# Nanobody mutations against a Treponema SH3b domain-containing protein

Target sequence: MKYYIYITLLFFLSSFFLSCSKTKPISLELKNPDCMNPDIQWALINEPFVAYRSEGDFDSNITAHGRLGDVERIIGVLRTKDLVWYRFSKGWLDASSILVYDTELKAQTGSKYLLEKK

Starting nanobody (VHH): QVQLQESGGGLVQAGGSLRLSCAASGRNIRYYLMGWFRQAPGKEREFVAAISSRGRTTKYVDSVKGRFTISRDNSKNTVYLEMNSLKPEDTAVYYCGATKGFDYFVELEEFYGYWGQGTQVTVSS

In silico complex, binder last:
């Protein structure tokens, strides 16, 4: 019974497509995401549960949920006073929630390792 | 990854008070909603209290409202449970848990990703 509530909370996905530009994957300013063509990076979620946020701020609304082992493309970055935030199509996650890889395959390999470690 | 360790449990007479601490290491708890749960012998783990990452929102099970207070000190990486007017029914192992995935359904233990080992609280009549 409890697991059905859990599954329904993870349902919402954002269908979001971004244009790429030739910018570095890390930016020090809040702005629209740039495409990270030669430096495209991928995040591996390294927390049992995460909440994507509408802004780079823990007080902003939750826009989606994620789980340990999820792999998502990074489409932007924001440095706040306290922390680096990474942008995804689903919303923002803080840097402590993820491991960053330079290819999707490396992130997916890391995901298999994380999920098998238990 | 965060490691959690509860402390401050013990034996106390009914009507007494205890303060539990949940010390975290590995990561700062400012990123996490924190909760306290308890498990009495032969019973399932039940929700006691939760506090949001910034401390702005708290939730309590009805049986402890007005007697227990959850708080956090992010500079000490610690969450507290002040327990007053203790009753024999409060006897249990108390666990702290952490999650960054939810601001709601915080009373459901399956939504917490990290747990401590627990501290025993025994309230004698």
């Amino acid at each position: 019974m409890k697991y059905y509530i859990y599954i329904t909370l993870l349902f919402f996905l954002s269908s979001f497509f971004l244009s790429c530009s030739k910018t570095k994957p890390i930016s020090l300013e809040l702005k629209n995401p740039d495409c990270m063509n030669p430096d495209i990076q991928w995040a591996l979620i390294n927390e049992p549960f995460v909440a994507y946020r509408s802004e780079g701020d823990f007080d902003s609304n939750i826009t989606a949920h994620g789980r340990l082992g999820d792999v998502e493309r990074i489409i932007g970055v924001l440095r706040t006073k306290d922390l680096v935030w990474y942008r995804f199509s689903k919303g923002w996650l803080d840097a402590s929630s993820i491991l960053v890889y330079d290819t999707e395959l490396k992130a997916q390999t890391g995901s298999k390792y994380l999920l098998e470690k238990k | 990854q965060v490691q959690l360790q509860e402390s401050g449990g013990g034996l106390v007479q009914a009507g007494g008070s205890l303060r539990l601490s949940c010390a975290a290491s590995g990561r700062n708890i400012r990123y996490y909603l924190m909760g306290w749960f308890r498990q009495a012998p032969g019973k399932e783990r039940e929700f006691v209290a939760a506090i949001s990452s910034r401390g702005r929102t708290t939730k309590y099970v009805d049986s402890v409202k007005g007697r227990f207070t959850i708080s956090r000190d992010n500079s000490k990486n610690t969450v507290y449970l002040e327990m007053n007017s203790l009753k024999p029914e409060d006897t249990a192992v108390y666990y702290c848990g952490a999650t960054k995935g939810f601001d709601y359904f915080v009373e459901l233990e399956e939504f917490y990703g990290y747990w401590g080992q627990g501290t025993q609280v025994t309230v004698s009549s």

The target is an SH3b domain-containing protein from Treponema, possibly a single domain of it. Residues are numbered sequentially along each chain, without an antibody numbering scheme. Every structure and binding outcome here is computed, and nothing has been measured.

The site on the target combines acidic residues (Glu47, Asp57, Asp59, Asp94), nonpolar ones (Pro48, Phe49, Phe58, Ile62, Leu83), Arg53, His65, and the helical Ser96 and Ser97. All three of the nanobody's CDR loops reach it. Each trial is compared with the baseline, the best design so far, which is initially the starting nanobody.

## Trial 1: Lys100Thr

Lys100, in the binder's CDR3, forms a salt bridge with target Asp94, hydrogen-bonds to Ser96 and Ser97, and lies against Glu47. Threonine is predicted to impair binding greatly. The variant has no reliable placement on the target, plausibly because a short, neutral side chain supplies neither lysine's reach nor its charge.

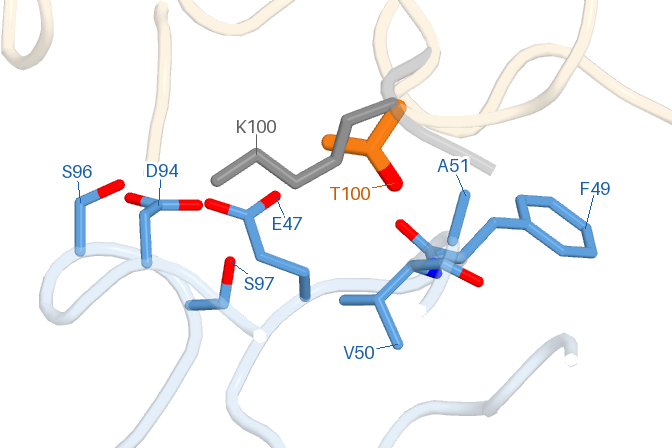
Lys100Thr laid onto the baseline pose near target Glu47, Asp94, Ser96 and Ser97, with the old side chain gray, the new one orange and target residues blue. Here and below, any dashes link polar atoms that lie close in one sampled model; the description keeps to bonds found in a majority of the models.

## Trial 2: Phe105Tyr

Phe105, also in CDR3, has no consistent contact with the target. Adding a hydroxyl leaves predicted binding about the same. Tyr105 finds no steady partner either, which probably explains why the change matters so little.

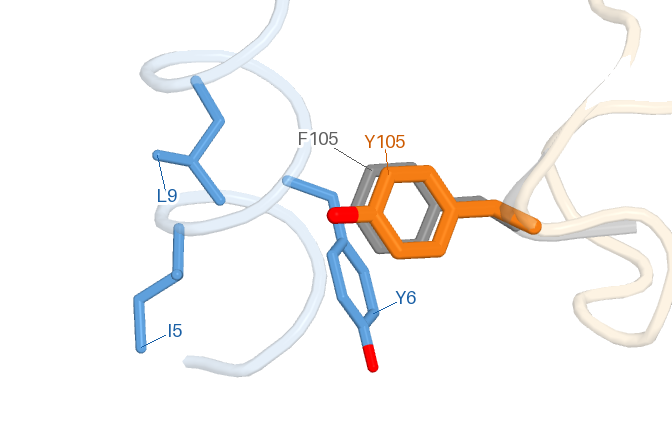
Phe105Tyr with target Ile5, Tyr6 and Leu9.

## Trial 3: Tyr114Ile

The binder's Tyr114, in CDR3, hydrogen-bonds to target Glu47 and rests against both Glu47 and Pro48. The isoleucine variant is expected to be a weaker binder. Its position on the target is uncertain. Isoleucine remains hydrophobic, but it likely cannot replace the hydroxyl or the flat ring, a shape well suited to lying against proline.

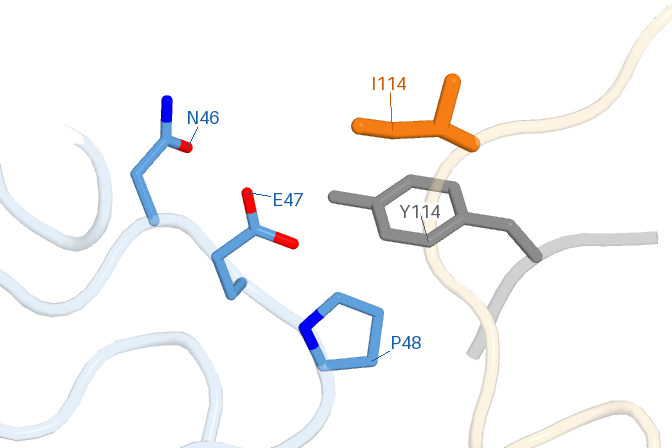
Tyr114Ile with target Asn46, Glu47 and Pro48.

## Trial 4: Tyr114Lys

Lysine now replaces the same tyrosine, putting a positive charge where the ring meets target Glu47 and Pro48. The result is a predicted loss, again without a dependable binding geometry. Together with isoleucine, this suggests that neither hydrophobicity nor a complementary charge alone can substitute for tyrosine here.

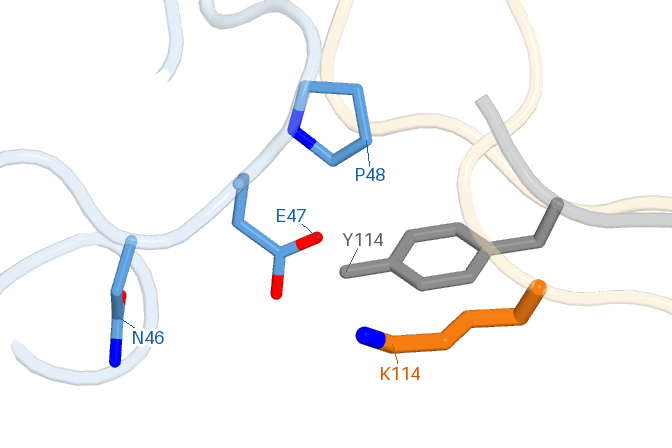
Tyr114Lys with target Asn46, Glu47 and Pro48.

## Trial 5: Tyr32Lys

Tyr32, in CDR1, also leans on target Glu47 and hydrogen-bonds to it. Lysine brings a large predicted loss, and the complex cannot be modelled with confidence. A salt bridge is chemically possible, but a flexible chain may be a poor exchange for a rigid ring that holds its hydrogen-bond donor in place.

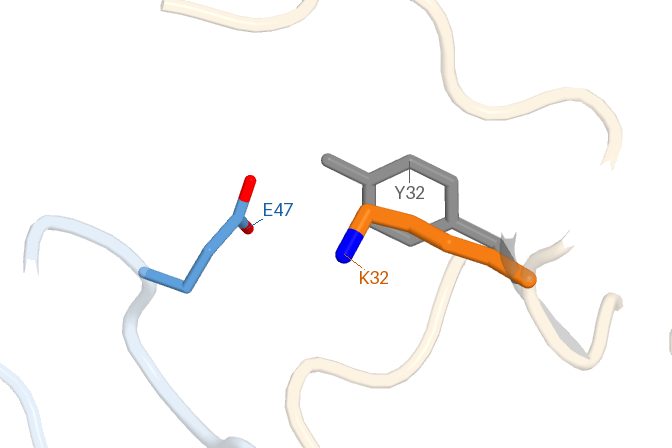
Tyr32Lys laid onto the baseline pose beside target Glu47.

## Trial 6: Phe102Tyr

The ring of Phe102, in CDR3, sits against target Phe49 and His65. With tyrosine, predicted binding is essentially unchanged. The new ring keeps the same partners, while binder Tyr114 stops packing against Glu47. The hydroxyl appears to add nothing useful, and the baseline stays.

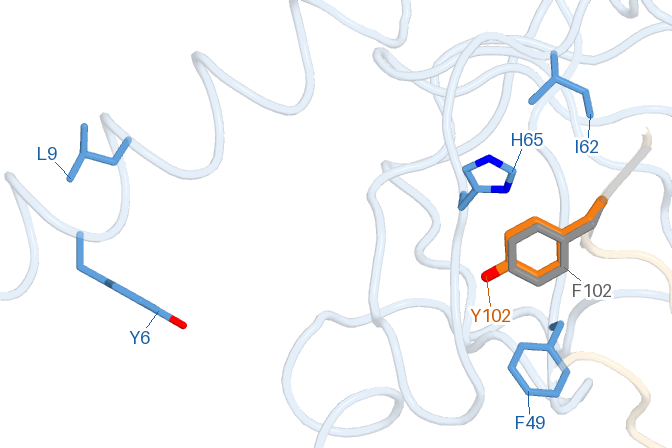
Phe102Tyr with target Phe49, Ile62 and His65.

## Trial 7: Phe102Asn

A small polar amide replaces the ring that touches target Phe49 and His65. This variant is expected to bind about as well as the baseline. Asn102 holds no steady contact, and hydrogen bonds from binder Gln1 to the target's Asn46 backbone and from binder Tyr104 to His65 disappear. The ring's packing thus seems to contribute little overall.

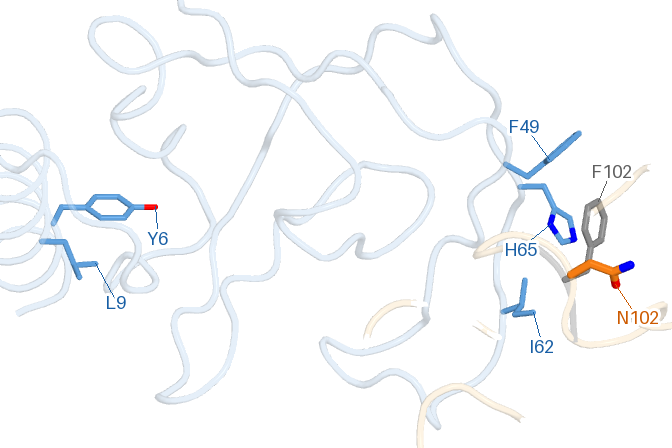
Phe102Asn with target Phe49, Ile62 and His65.

## Trial 8: Lys100Arg

Arginine keeps the positive charge with which Lys100 meets target Asp94, beside Ser96 and Ser97. The mutation is predicted to impair binding, and no convincing docked arrangement emerges. Charge alone is apparently insufficient: the broad, planar guanidinium may not fit where lysine's compact amine does.

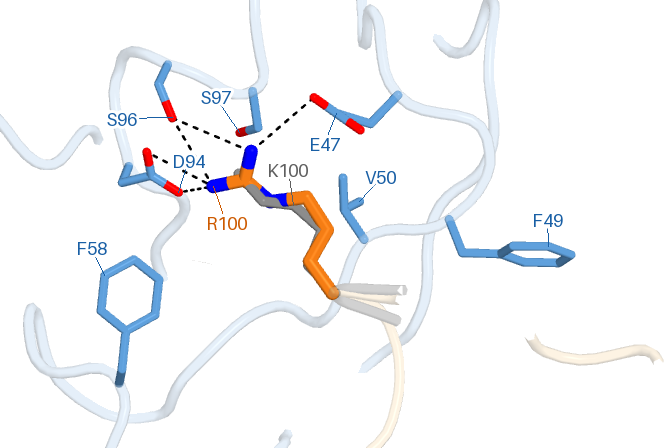
Lys100Arg with target Glu47, Asp94, Ser96 and Ser97.

## Trial 9: Asp103Val

Asp103, in CDR3, forms a salt bridge with target Arg53 and touches Ile62. Valine is expected to make a much weaker binder. The nanobody's placement becomes unreliable. Valine could in principle suit Ile62, but it offers Arg53 no partner, and its branching may disturb the loop.

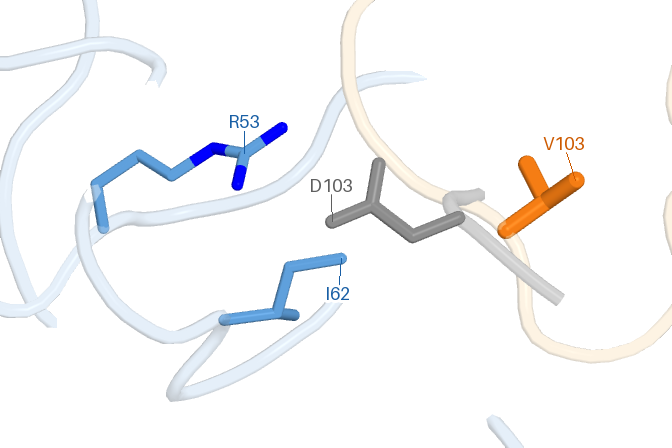
Asp103Val laid onto the baseline pose near target Arg53 and Ile62.

## Trial 10: Asp103Asn

Asparagine preserves the shape of Asp103 but removes the charge facing target Arg53. This is a predicted loss, smaller than with valine, and the bound geometry is again uncertain. The comparison suggests that the carboxylate matters in this version of CDR3, with a polar mimic only partly compensating.

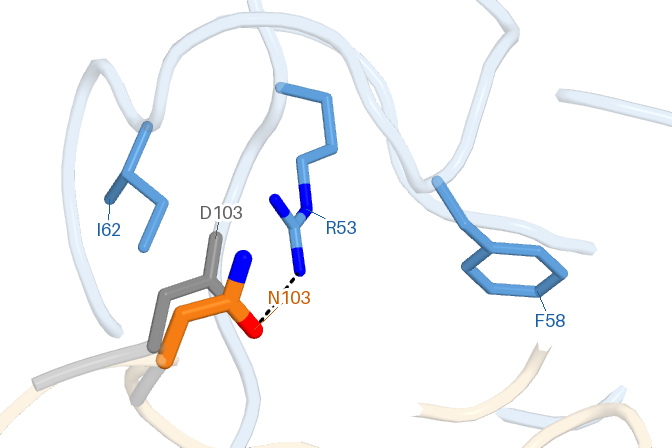
Asp103Asn with target Arg53, Phe58 and Ile62.

## Trial 11: Lys100Tyr

Tyrosine puts a ring and hydroxyl in place of the lysine that links target Asp94, Ser96 and Ser97. Weaker binding is expected. No trustworthy contacts can be read from the model, but a bulky, neutral donor probably cannot reproduce the amine's network.

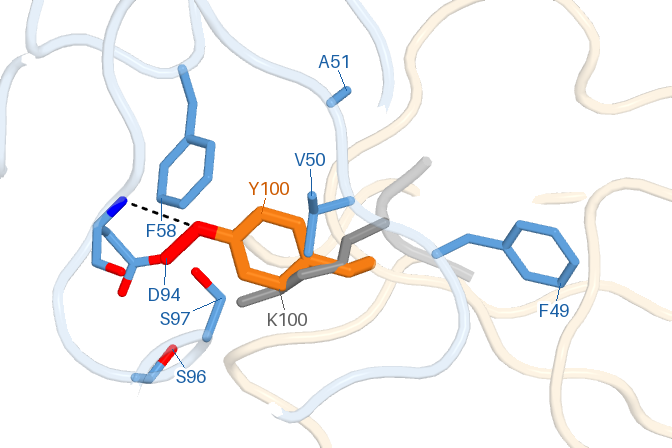
Lys100Tyr with target Val50, Asp94, Ser96 and Ser97.

## Trial 12: Lys100His

An imidazole replaces the amine that Lys100 presents to target Asp94 and the neighboring serines. Histidine is predicted to impair binding and leaves the complex poorly defined. It is shorter than lysine and mostly uncharged at neutral pH, so it likely falls short in both reach and charge.

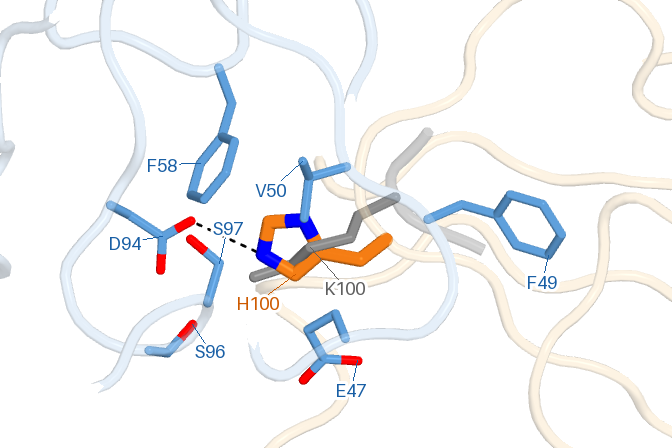
Lys100His with target Glu47, Asp94, Ser96 and Ser97.

## Trial 13: Lys100Leu

Leucine resembles the hydrocarbon stem of Lys100, which lies by target Glu47, but has no polar tip for Asp94, Ser96 or Ser97. The predicted loss is large, with no well-supported placement. Taken together, the substitutions here point to a need for a slender, long side chain with a positive tip.

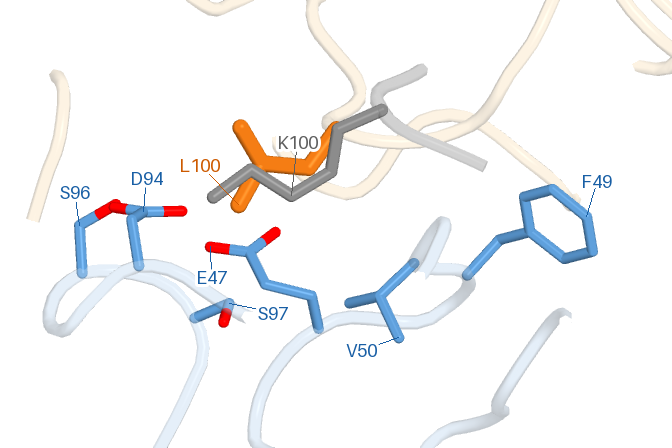
Lys100Leu with target Glu47, Asp94, Ser96 and Ser97.

## Trial 14: Arg27Leu

Arg27, in CDR1, rests on target Ser96 and hydrogen-bonds to its backbone. Leucine makes no appreciable difference to predicted binding. It has no steady target contact, and binder Gln1 loses its hydrogen bond to the Asn46 backbone, so these interactions appear dispensable. The starting design remains the baseline.

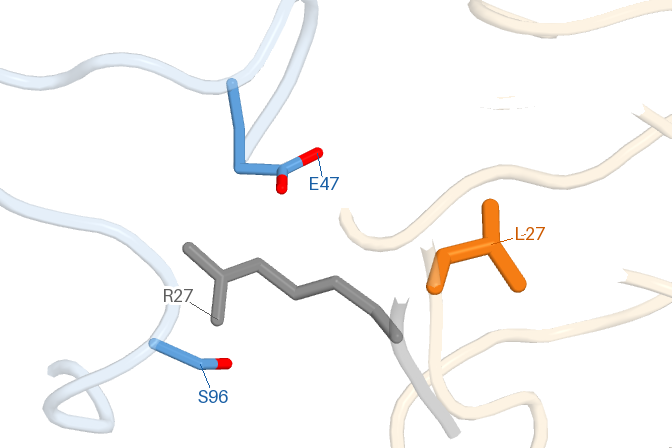
Arg27Leu with target Glu47 and Ser96.

## Trial 15: Phe102Gly

Glycine removes the side chain that lies against target Phe49 and His65. The mutation is predicted to improve binding and becomes the baseline. Gly102 only grazes target Ala51, Arg53 and Ile62. Binder Asp103 loses both its Arg53 salt bridge and its Ile62 contact, and Gln1 loses its bond to the Asn46 backbone.

These contacts do not explain the gain. Since tyrosine and asparagine are both neutral in effect, glycine's backbone freedom or lack of any side chain may let CDR3 settle differently. The role of Asp103 seems to depend on the surrounding loop.

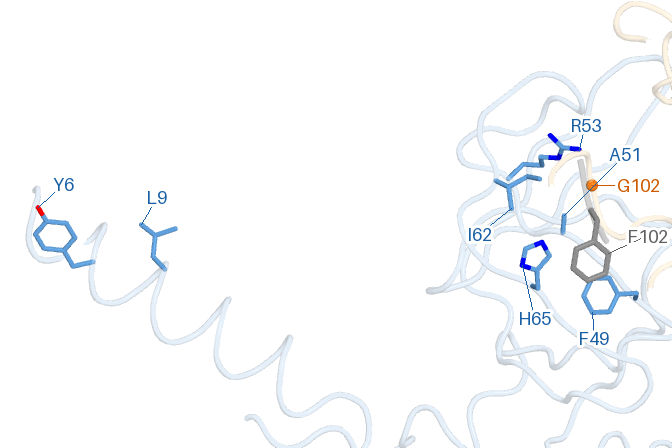
Phe102Gly with target Phe49, Ala51, Arg53, Ile62 and His65.

## Trial 16: Gly101Ala

Gly101, next door in CDR3, hydrogen-bonds through its backbone to target His65. Adding a methyl group yields a predicted gain, and Ala101 is carried forward with Gly102. The hydrogen bond persists and no new contact appears. One possible explanation is that alanine restrains what has become a flexible Gly-Gly stretch.

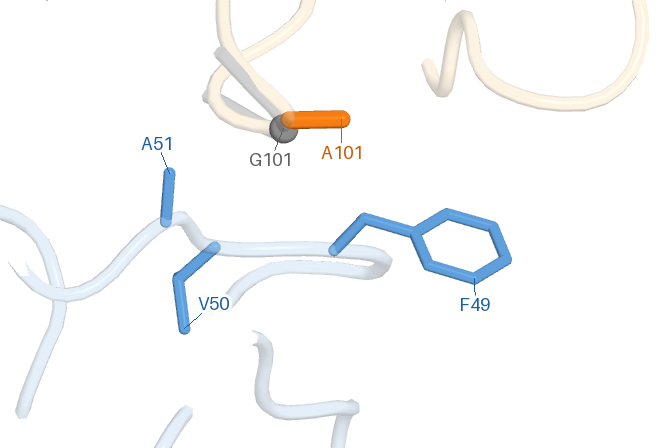
Gly101Ala with target Phe49, Val50 and Ala51.

## Trial 17: Ser53His

The binder's Ser53, in CDR2, touches target Phe58. The histidine variant is expected to be a stronger binder and becomes the baseline. His53 keeps that contact, and its ring plausibly offers Phe58 a broader surface. Elsewhere, binder Arg27 gains packing against Ser96 and Lys100 against Ser97, so a subtle reseating may also contribute.

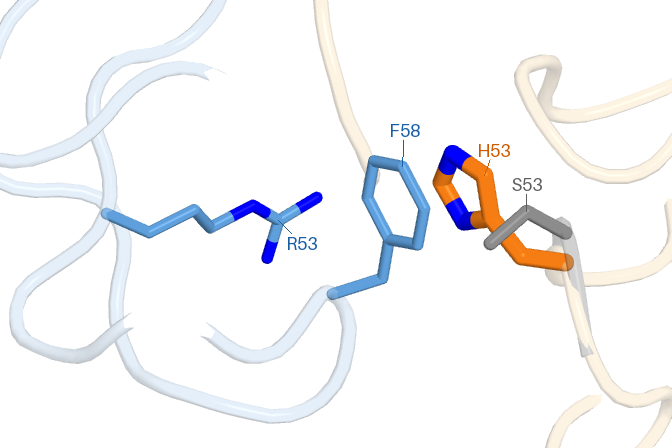
Binder mutation Ser53His with target Arg53 and Phe58.

## Ser53His/Gly101Ala/Phe102Gly

The best design overall carries these three mutations and is expected to be a much stronger binder than the start, although its interface is modelled with only moderate confidence.

Final sequence: QVQLQESGGGLVQAGGSLRLSCAASGRNIRYYLMGWFRQAPGKEREFVAAISHRGRTTKYVDSVKGRFTISRDNSKNTVYLEMNSLKPEDTAVYYCGATKAGDYFVELEEFYGYWGQGTQVTVSS

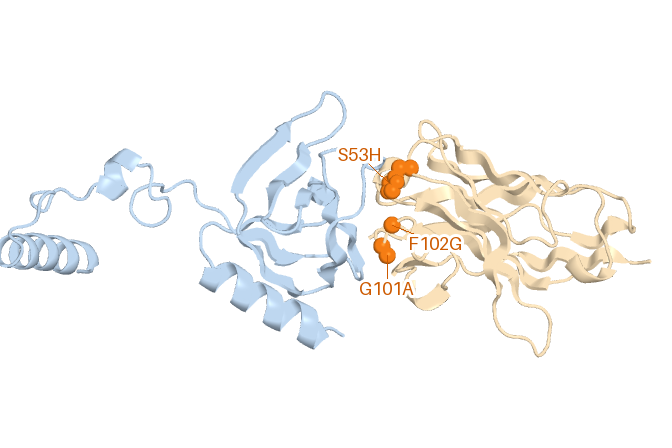
The final complex, with the target pale blue, the binder pale orange and the side chains that differ from the start as orange spheres.

## What this target wants from a binder

The predictions favor lysine at binder position 100, pairing with target Asp94 and hydrogen-bonding to Ser96 and Ser97. In the final model, its backbone also bonds to that of Ala51. They favor tyrosines at 32 and 114 around target Glu47, with Tyr114 also covering Pro48. Every replacement tried at these three positions is a predicted loss, even those offering a positive charge to the acidic surface.

In CDR3, the predictions favor the small Ala101-Gly102 pair, with a backbone hydrogen bond from Ala101 to target His65. In this final loop, binder Tyr104, Phe105 and Phe111 meet target Ile62, His65 and Phe49, respectively. In CDR2, histidine at 53 is preferred to serine against target Phe58. Binder Arg54 pairs with Asp57 and Asp59, and Arg56 with Asp59, though neither arginine is tested.

The changes to avoid are those that replace Lys100 or trade away the tyrosines at Glu47. Neutralizing binder Asp103 is also disfavored in the original loop, but that preference is untested in the final one, where its salt bridge is absent.